User: An asparagine near the end of a helix sits amid the site I want to bind on an ACB domain-containing protein from Eumetazoa. My binder is an antibody Fv.

Target: MEEEFKSAVDKINNLASKPSNEDLLEIYGLYKQATVGDCNTDRPGFFDQKNRAKWDSWNSKKGMSTEEAKQAYIKKANSL

Starting Fv: VH: EVKLQESGGGLVQPGGSLKLSCATSGFDFDDYVMYWVRQTPEKRLEWVAYIGMFDIVTYYPDTVKGRFTISRDNAKNTLYLQMSRLKSEDTAMYYCARIPLLYAMDYWGQGTTVTVSS VL: DIVLTQSPSSLSASLGDTITITCHASQNNLLASSWYQQKPGNIPKLLIYKASTLHTGVPSRFSGSGSGTGFTLTISSLQPEDIATYYCQQGYSGRTTFGGGTKLEIK

The two are predicted to dock like this:
Amino acid sequence: MEEEFKSAVDKINNLASKPSNEDLLEIYGLYKQATVGDCNTDRPGFFDQKNRAKWDSWNSKKGMSTEEAKQAYIKKANSL
Amino acid sequence: EVKLQESGGGLVQPGGSLKLSCATSGFDFDDYVMYWVRQTPEKRLEWVAYIGMFDIVTYYPDTVKGRFTISRDNAKNTLYLQMSRLKSEDTAMYYCARIPLLYAMDYWGQGTTVTVSS
Amino acid sequence: DIVLTQSPSSLSASLGDTITITCHASQNNLLASSWYQQKPGNIPKLLIYKASTLHTGVPSRFSGSGSGTGFTLTISSLQPEDIATYYCQQGYSGRTTFGGGTKLEIK
């Protein structure tokens, strides 16, 4: 699992074309859930829309176990 | 406007340490793989560190592995290179560069000079 | 690791000429192959990526091609501002290598 997760992270860094912003947000949220766990920070301020979207993606994964998040990350990375 | 600006270079004796910074603006730093690349006095370009979009994946050439550490602070839009146990062959202009895809370095900083001399 | 052999190391040409610079790689990874221009006193600039795709703002007299482990940069209708050193580059598995460079001069 851990080796497969690291391989999937490396795959995302070397894609032939840039993923959509929606896909990058999903990948970010799954990554944070997999490596940190449940979102534990305050939502960024209204004028910081970039970081709010990233935070929202991470916070939406709340309750997903580390192992579930790694599996979901691997599946998403392979679909790209 | 995309900007990258390195700082922290200088003159240091062999065995010394330096920490380089690369301040970025004008783009979403989190979405880019980043490299440190150096240019020797002989004008050769050499890669010295790679960091993925999220700071878990790093790579180094054997020439610097164990001596250099790349890191990033995505909240500050800043890339770092910690250099330790510096050698005379580490003397170079050090650039940071961003990679949108497939190792293509589309923007480079202006560089910061590191001189290692006894 | 990637071995990248760039030739020639220097080249002298006349205005209006067409010139070609060649890189041979130890492996076929054309999608991760790029060309850079470094004018005297300046930082490197990306010209071509994915072996043949022109970066935004690069004049159409620059072109790239590749087949197998070889890829080339061609400059047609050589202009005075093309005086520079040119570098090829190829990446693989987070690692990358630059060619030794080609210094282009106008005779």

Advisor: The structures and binding effects here are all computed; none is measured. Binder residues carry HC or LC for heavy or light chain, and unprefixed ones, like that asparagine, Asn13, are the target's. Numbering is sequential along each chain.

User: Assess whether HC I56G, HC I99K and LC A32S damage binding. HC Ile56 rests against Val9 and Tyr31; the other two lack steady contacts.

Advisor: They do; predicted binding suffers. No reliable bound structure emerges. Glycine gives up a hydrophobic contact, which may contribute, though the three edits cannot be separated.

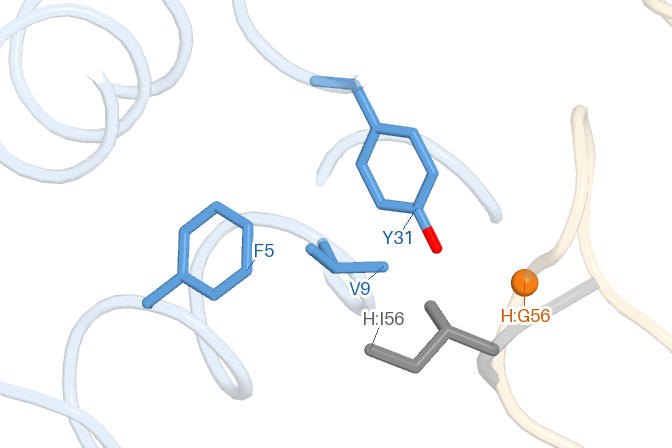
HC I56G near Phe5, Val9 and Tyr31, with old side chains gray, new ones orange and target residues blue. The close-ups each come from a single predicted structure, whose polar contacts are dashed; the text counts only contacts that most of the models share.

User: Tell me plainly whether HC G52L, HC M53Y and HC L102I help or harm. HC Gly52 grazes Asn13, HC Met53 contacts Ile12 and Asn13, and HC Leu102 covers Leu15 and Ala16.

Advisor: They harm predicted binding, and the Fv's placement is uncertain. Extra bulk may crowd Asn13, disturbing its hydrogen bond with the backbone at HC 53.

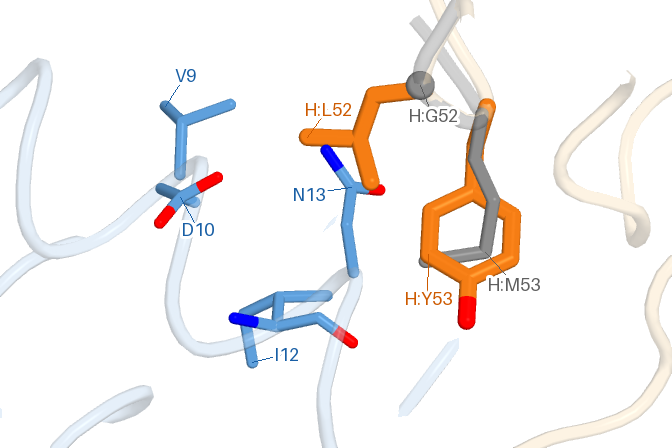
HC M53Y and HC G52L, overlaid on the parent's pose, near Val9, Asp10, Ile12 and Asn13.

User: Do HC D28G, HC D30G and HC V57I make the association less stable? HC Asp28 and HC Asp30 form salt bridges with Lys50 and Lys54 respectively; HC Val57 touches Val9.

Advisor: Yes, it is modelled as less stable, with no dependable geometry. Removing both acids plausibly costs attraction to the lysines, and glycines may loosen the loop.

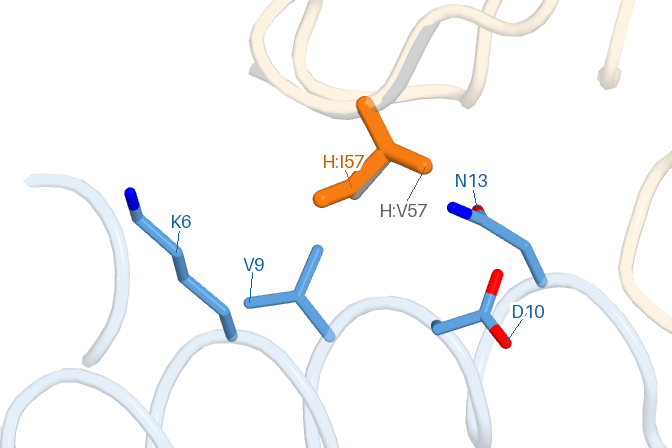
HC V57I, overlaid on the parent's pose, near Lys6, Val9, Asp10 and Asn13.

User: Following HC D31F, HC I56W and HC P100L, how does the design compare with the parent sequence? HC Asp31 brushes Lys54, HC Ile56 meets Val9 and Tyr31, and HC Pro100 has no steady contact.

Advisor: It is predicted to bind better and becomes the parent sequence. HC Phe31 lies against Leu24, Leu25, Tyr28 and Lys54, while the other new residues make no consistent contact. HC Leu101 also reaches Lys18, and LC Lys50 hydrogen-bonds to the Ala16 backbone. A ring probably suits the largely hydrophobic patch better than aspartate, though no edit is isolated.

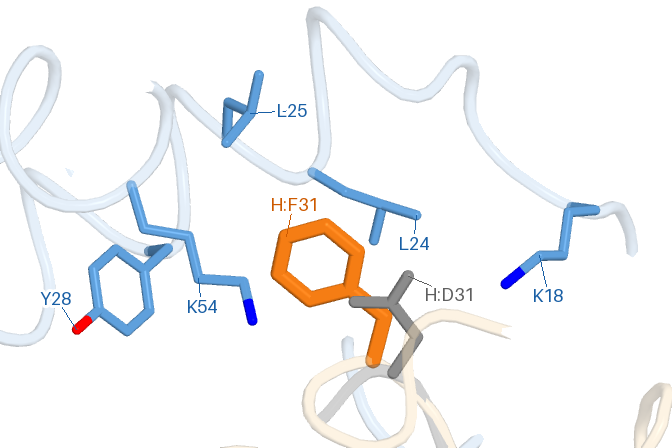
HC D31F near Lys18, Leu24, Leu25, Tyr28 and Lys54.

User: I need a binder at least as good as the parent sequence. Do HC F31D, HC V33P and HC M53R clear that bar? HC Phe31 covers that patch, HC Val33 touches Asn13, and HC Met53 touches Ile12.

Advisor: No, predicted binding falls far short. The new contacts are unresolved, but charges replacing two hydrophobic side chains probably fit poorly, and proline may distort the loop.

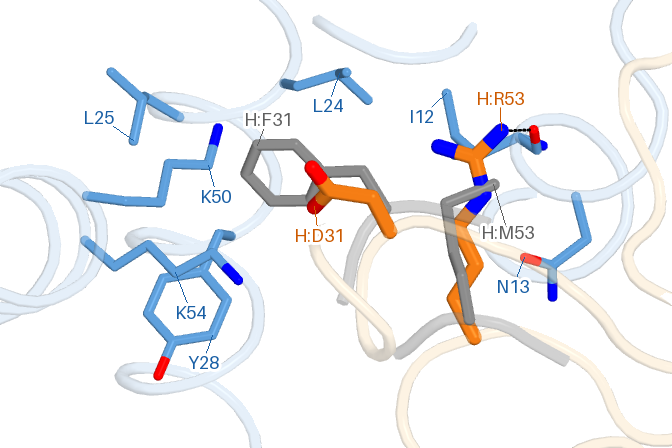
HC F31D and HC M53R near Ile12, Asn13, Leu24, Tyr28 and Lys54.

User: Suppose HC Y32R and HC M53V were present. Would this be a poorer binder? HC Tyr32 leans on Lys18, and HC Met53 on Ile12.

Advisor: Yes, a far poorer one in the prediction, without a trustworthy bound arrangement. Arginine may repel Lys18, and short, branched valine may miss Ile12.

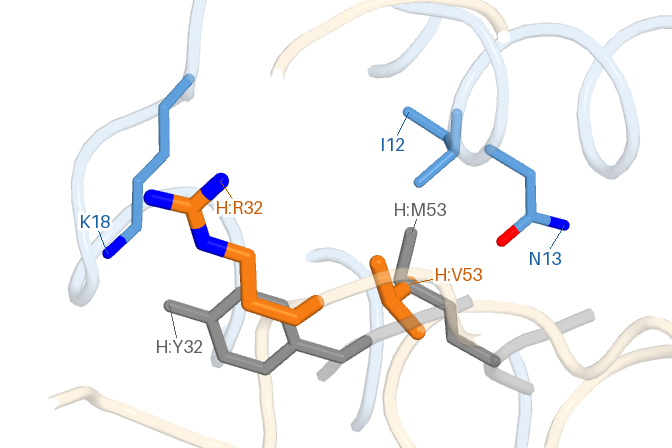
HC M53V and HC Y32R near Ile12, Asn13 and Lys18.

User: Assess whether HC V33T, HC D55S and HC L101F damage binding. HC Val33 contacts Asn13, HC Asp55 skims Tyr31, and HC Leu101 spans Ala16, Ser17 and Lys18.

Advisor: They do; computed binding suffers greatly. HC Thr33 hydrogen-bonds to Asn13 and HC Ser55 still skims Tyr31, but HC Phe101 misses Lys18 and LC Lys50 loses its bond to Ala16. A rigid ring may fit this target loop less well than leucine.

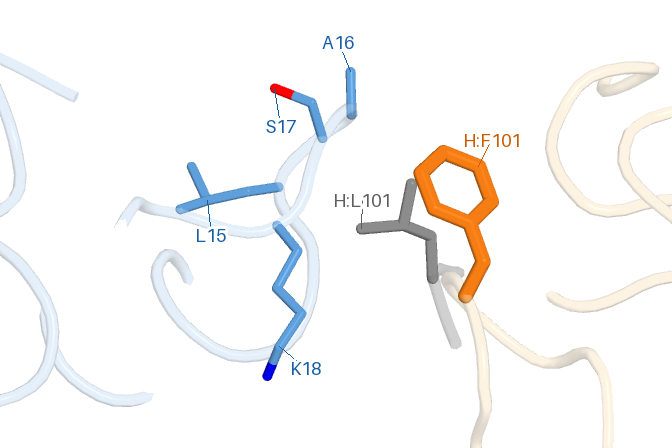
HC L101F near Leu15, Ala16, Ser17 and Lys18.

User: Tell me plainly whether HC F31M, HC Y50E and LC K50S help or harm. HC Phe31 occupies the Leu24 patch, HC Tyr50 grazes Asn13 and Asn14, and LC Lys50 bonds to Ala16.

Advisor: They harm predicted binding severely, leaving the docking uncertain. Serine is probably too short to reach the Ala16 backbone, and methionine lacks phenylalanine's flat packing face.

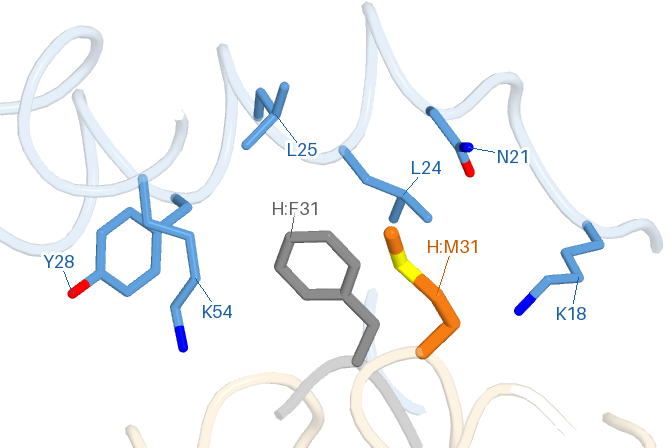
HC F31M near Lys18, Asn21, Leu24, Leu25, Tyr28 and Lys54.

User: Do HC F54Y and HC L101E make the association less stable? HC Phe54 nestles among Ile27, Tyr28 and Tyr31; HC Leu101 runs from Ala16 to Lys18.

Advisor: Yes, modelled stability drops. HC Tyr54 touches Tyr28 and Lys54 instead, HC Glu101 keeps only Ala16, and LC Lys50 loses its hydrogen bond. Added polarity seems to spoil the packing, despite contacts gained elsewhere.

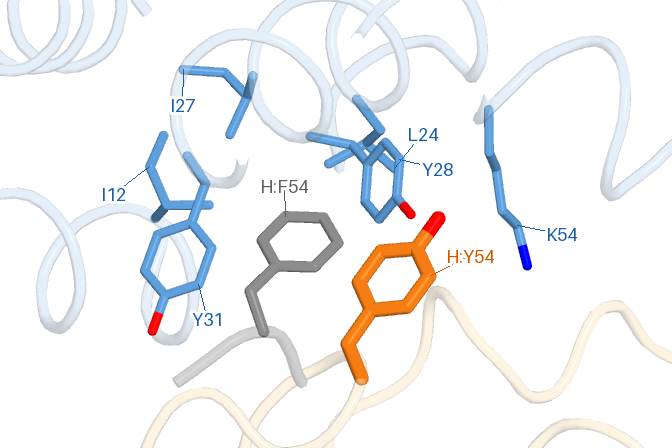
HC F54Y near Ile12, Leu24, Ile27, Tyr28, Tyr31 and Lys54.

User: Following HC Y50P and HC I99Q, how does binding compare? HC Tyr50 lightly touches Asn13 and Asn14; HC Ile99 has no steady partner on the target.

Advisor: It is predicted to be far better, and both edits carry forward. HC Gln99 hydrogen-bonds to the Asn13 backbone, which isoleucine's side chain cannot do, while HC Pro50 makes no lasting contact. HC Tyr32 bonds to Lys18 and HC Met53 gains packing against Asn13 and Leu24, though HC Tyr103 loses its bond to Asn14. Glutamine's amide is a plausible contributor, but proline's share is unknown.

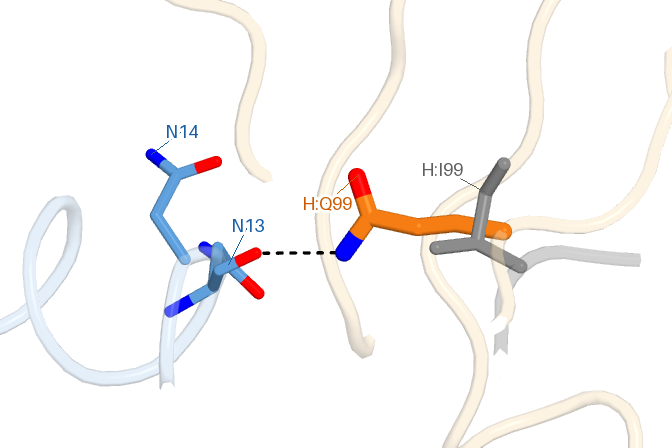
HC I99Q near Asn13 and Asn14.

User: I need to match this parent sequence at least. Do HC V33A, HC D55N and HC W56F manage that? HC Val33 touches Asn13, HC Asp55 now hydrogen-bonds to Tyr31, and HC Trp56 now covers Lys6, Val9 and Tyr31 and bonds to Asp10.

Advisor: No, expected binding falls far short. HC Ala33 scarcely reaches Asn13, and HC Asn55 lets go of Tyr31. HC Phe56 touches Val9 and Asp10 but lacks tryptophan's hydrogen-bond donor. These losses probably add up.

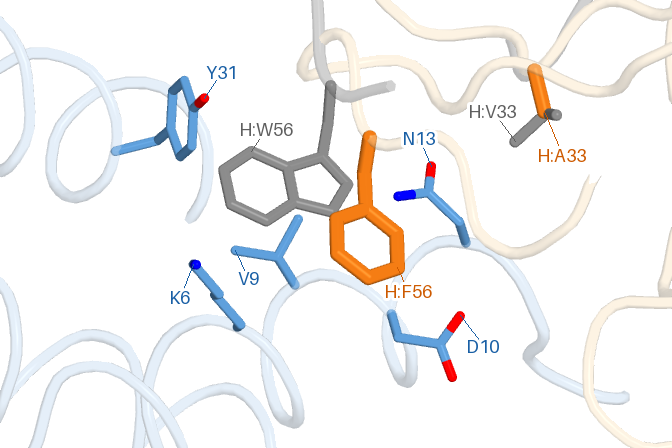
HC W56F and HC V33A near Lys6, Val9, Asp10, Asn13 and Tyr31.

User: Suppose HC F31D and HC Y103N were present. Would binding be poorer? HC Phe31 contacts Leu24, Leu25 and Lys54; HC Tyr103 rests on Asn14.

Advisor: Yes, far poorer, as computed. HC Asp31 forms a salt bridge with the target's Lys50 and HC Asn103 hydrogen-bonds to Asn14, while HC Asp28 loses its bridge to Lys54. The polar gains apparently cannot replace aromatic packing.

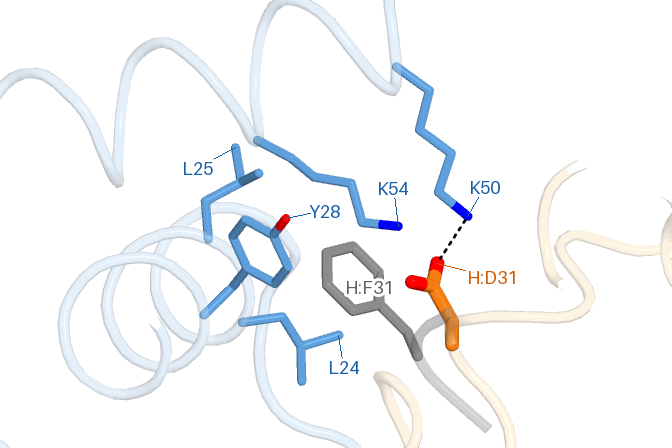
HC F31D near Leu24, Leu25, Tyr28, Lys50 and Lys54.

User: Assess whether HC P50Y, HC V57P and HC M105L damage binding. None of the old residues contacts the target steadily.

Advisor: They don't; predicted binding improves greatly, making this the parent sequence. The restored HC Tyr50 and new HC Pro57 only graze the helix bearing Asn13, and HC Leu105 has no steady contact. HC Phe31 gains Tyr28, HC Tyr59 gains Lys6, and HC Trp56 gains Phe5 but loses its Asp10 bond. The edited residues' contacts don't explain the improvement; proline may shape the loop for its aromatic neighbours.

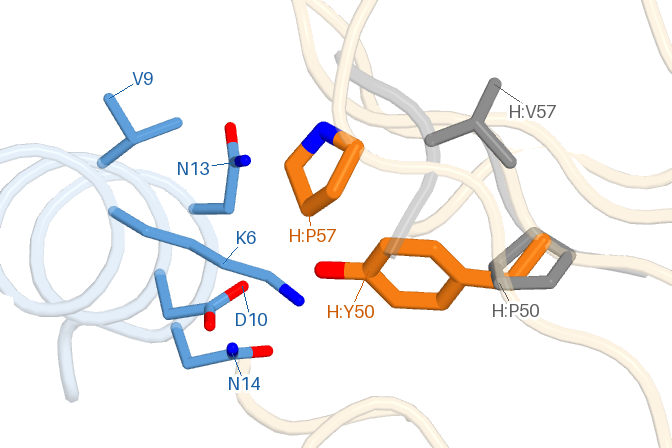
HC V57P and HC P50Y near Lys6, Val9, Asp10, Asn13 and Asn14.

User: Tell me plainly whether HC G52E, HC Y59W and HC L102Y help or harm. HC Gly52 brushes Asn13, HC Tyr59 touches Lys6 and hydrogen-bonds to Asp10, and HC Leu102 meets Leu15 and Ala16.

Advisor: They harm modelled binding badly, and no convincing complex results. All three add bulk, so crowding is plausible, and tryptophan lacks tyrosine's hydroxyl for Asp10.

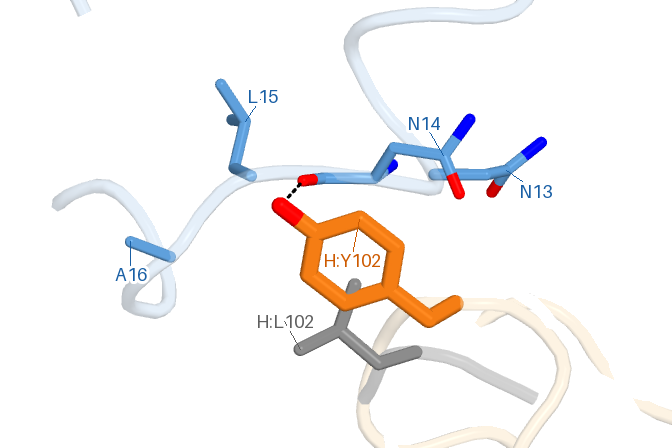
HC L102Y near Asn13, Asn14, Leu15 and Ala16.

User: Do HC D30K and HC Y50R make the association less stable? HC Asp30 pairs with Lys54; HC Tyr50 skims Asn13 and Asn14.

Advisor: Yes, predicted stability falls. HC Arg50 hydrogen-bonds to Asn14 and the Asn13 backbone, but HC Tyr59 loses its packing. HC Lys30 lies against Tyr28 and Lys54, probably trading a salt bridge for repulsion.

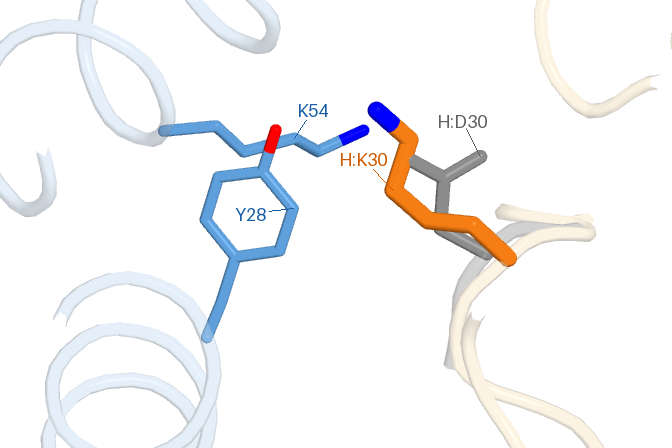
HC D30K near Tyr28 and Lys54.

User: Following HC D30M, HC V33L and HC G52S, how does binding compare? HC Asp30 bridges to Lys54, while HC Val33 contacts Asn13 and HC Gly52 grazes it.

Advisor: It is computed to be far worse. HC Met30 touches Lys50 and Lys54, HC Leu33 meets Asn13, and HC Ser52 hydrogen-bonds to it. However, the Fv shifts: both salt bridges to Lys54 disappear, and HC Phe31 leaves Tyr28 and Lys54 for Lys18 and Asn21. Lost charge and extra bulk beside Asn13 may both contribute.

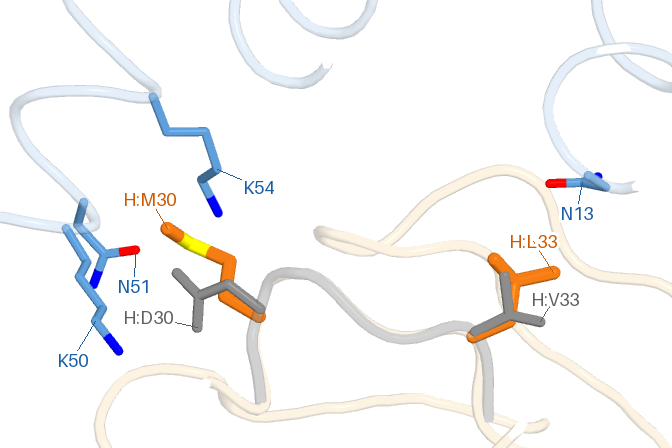
HC D30M and HC V33L near Asn13, Lys50, Asn51 and Lys54, with the parent overlaid on the new pose.

User: Which design is best overall, and what does this target want?

Advisor: The best carries HC D31F, HC I56W, HC V57P, HC I99Q, HC P100L and HC M105L. It is predicted to bind far better than the start, with a confidently modelled interface.

Its sequence: VH: EVKLQESGGGLVQPGGSLKLSCATSGFDFDFYVMYWVRQTPEKRLEWVAYIGMFDWPTYYPDTVKGRFTISRDNAKNTLYLQMSRLKSEDTAMYYCARQLLLYALDYWGQGTTVTVSS VL: DIVLTQSPSSLSASLGDTITITCHASQNNLLASSWYQQKPGNIPKLLIYKASTLHTGVPSRFSGSGSGTGFTLTISSLQPEDIATYYCQQGYSGRTTFGGGTKLEIK

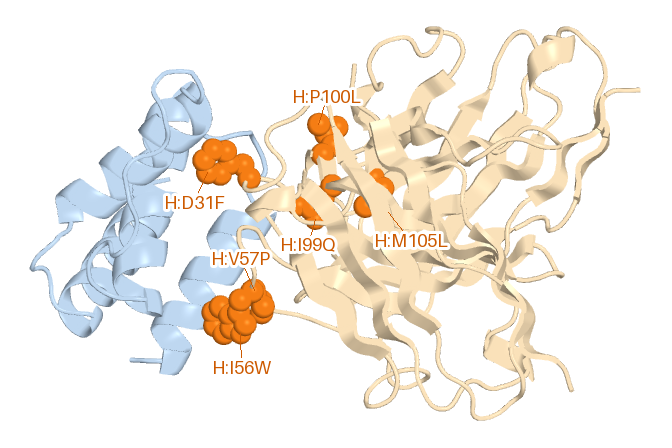
The final complex, target pale blue and binder pale orange, with side chains that differ from the start as orange spheres.

The predictions favor aromatic rings against the helices: HC Phe31 on Leu24, Tyr28 and Lys54; HC Phe54 on Ile27, Tyr28 and Tyr31; HC Trp56 on Phe5, Lys6, Val9 and Tyr31; and HC Tyr103 on Asn14. Around Asn13 they favor compact HC Val33 and HC Gly52, flexible HC Met53 and the amide of HC Gln99. Leucines at HC 101 and HC 102 suit the loop around Ala16, and acids at HC 28 and HC 30 complement Lys54. Hydrogen bonds join HC Asp55 to Tyr31, HC Tyr59 to Asp10, and LC Lys50 to the Ala16 backbone.

Because the edits come in groups, each preference is an inference. The predictions argue against putting charges at the hydrophobic contacts, removing the acids facing Lys54, and enlarging residues beside Asn13 or the Ala16 loop. They also favor keeping existing packing over trading it for a new hydrogen bond.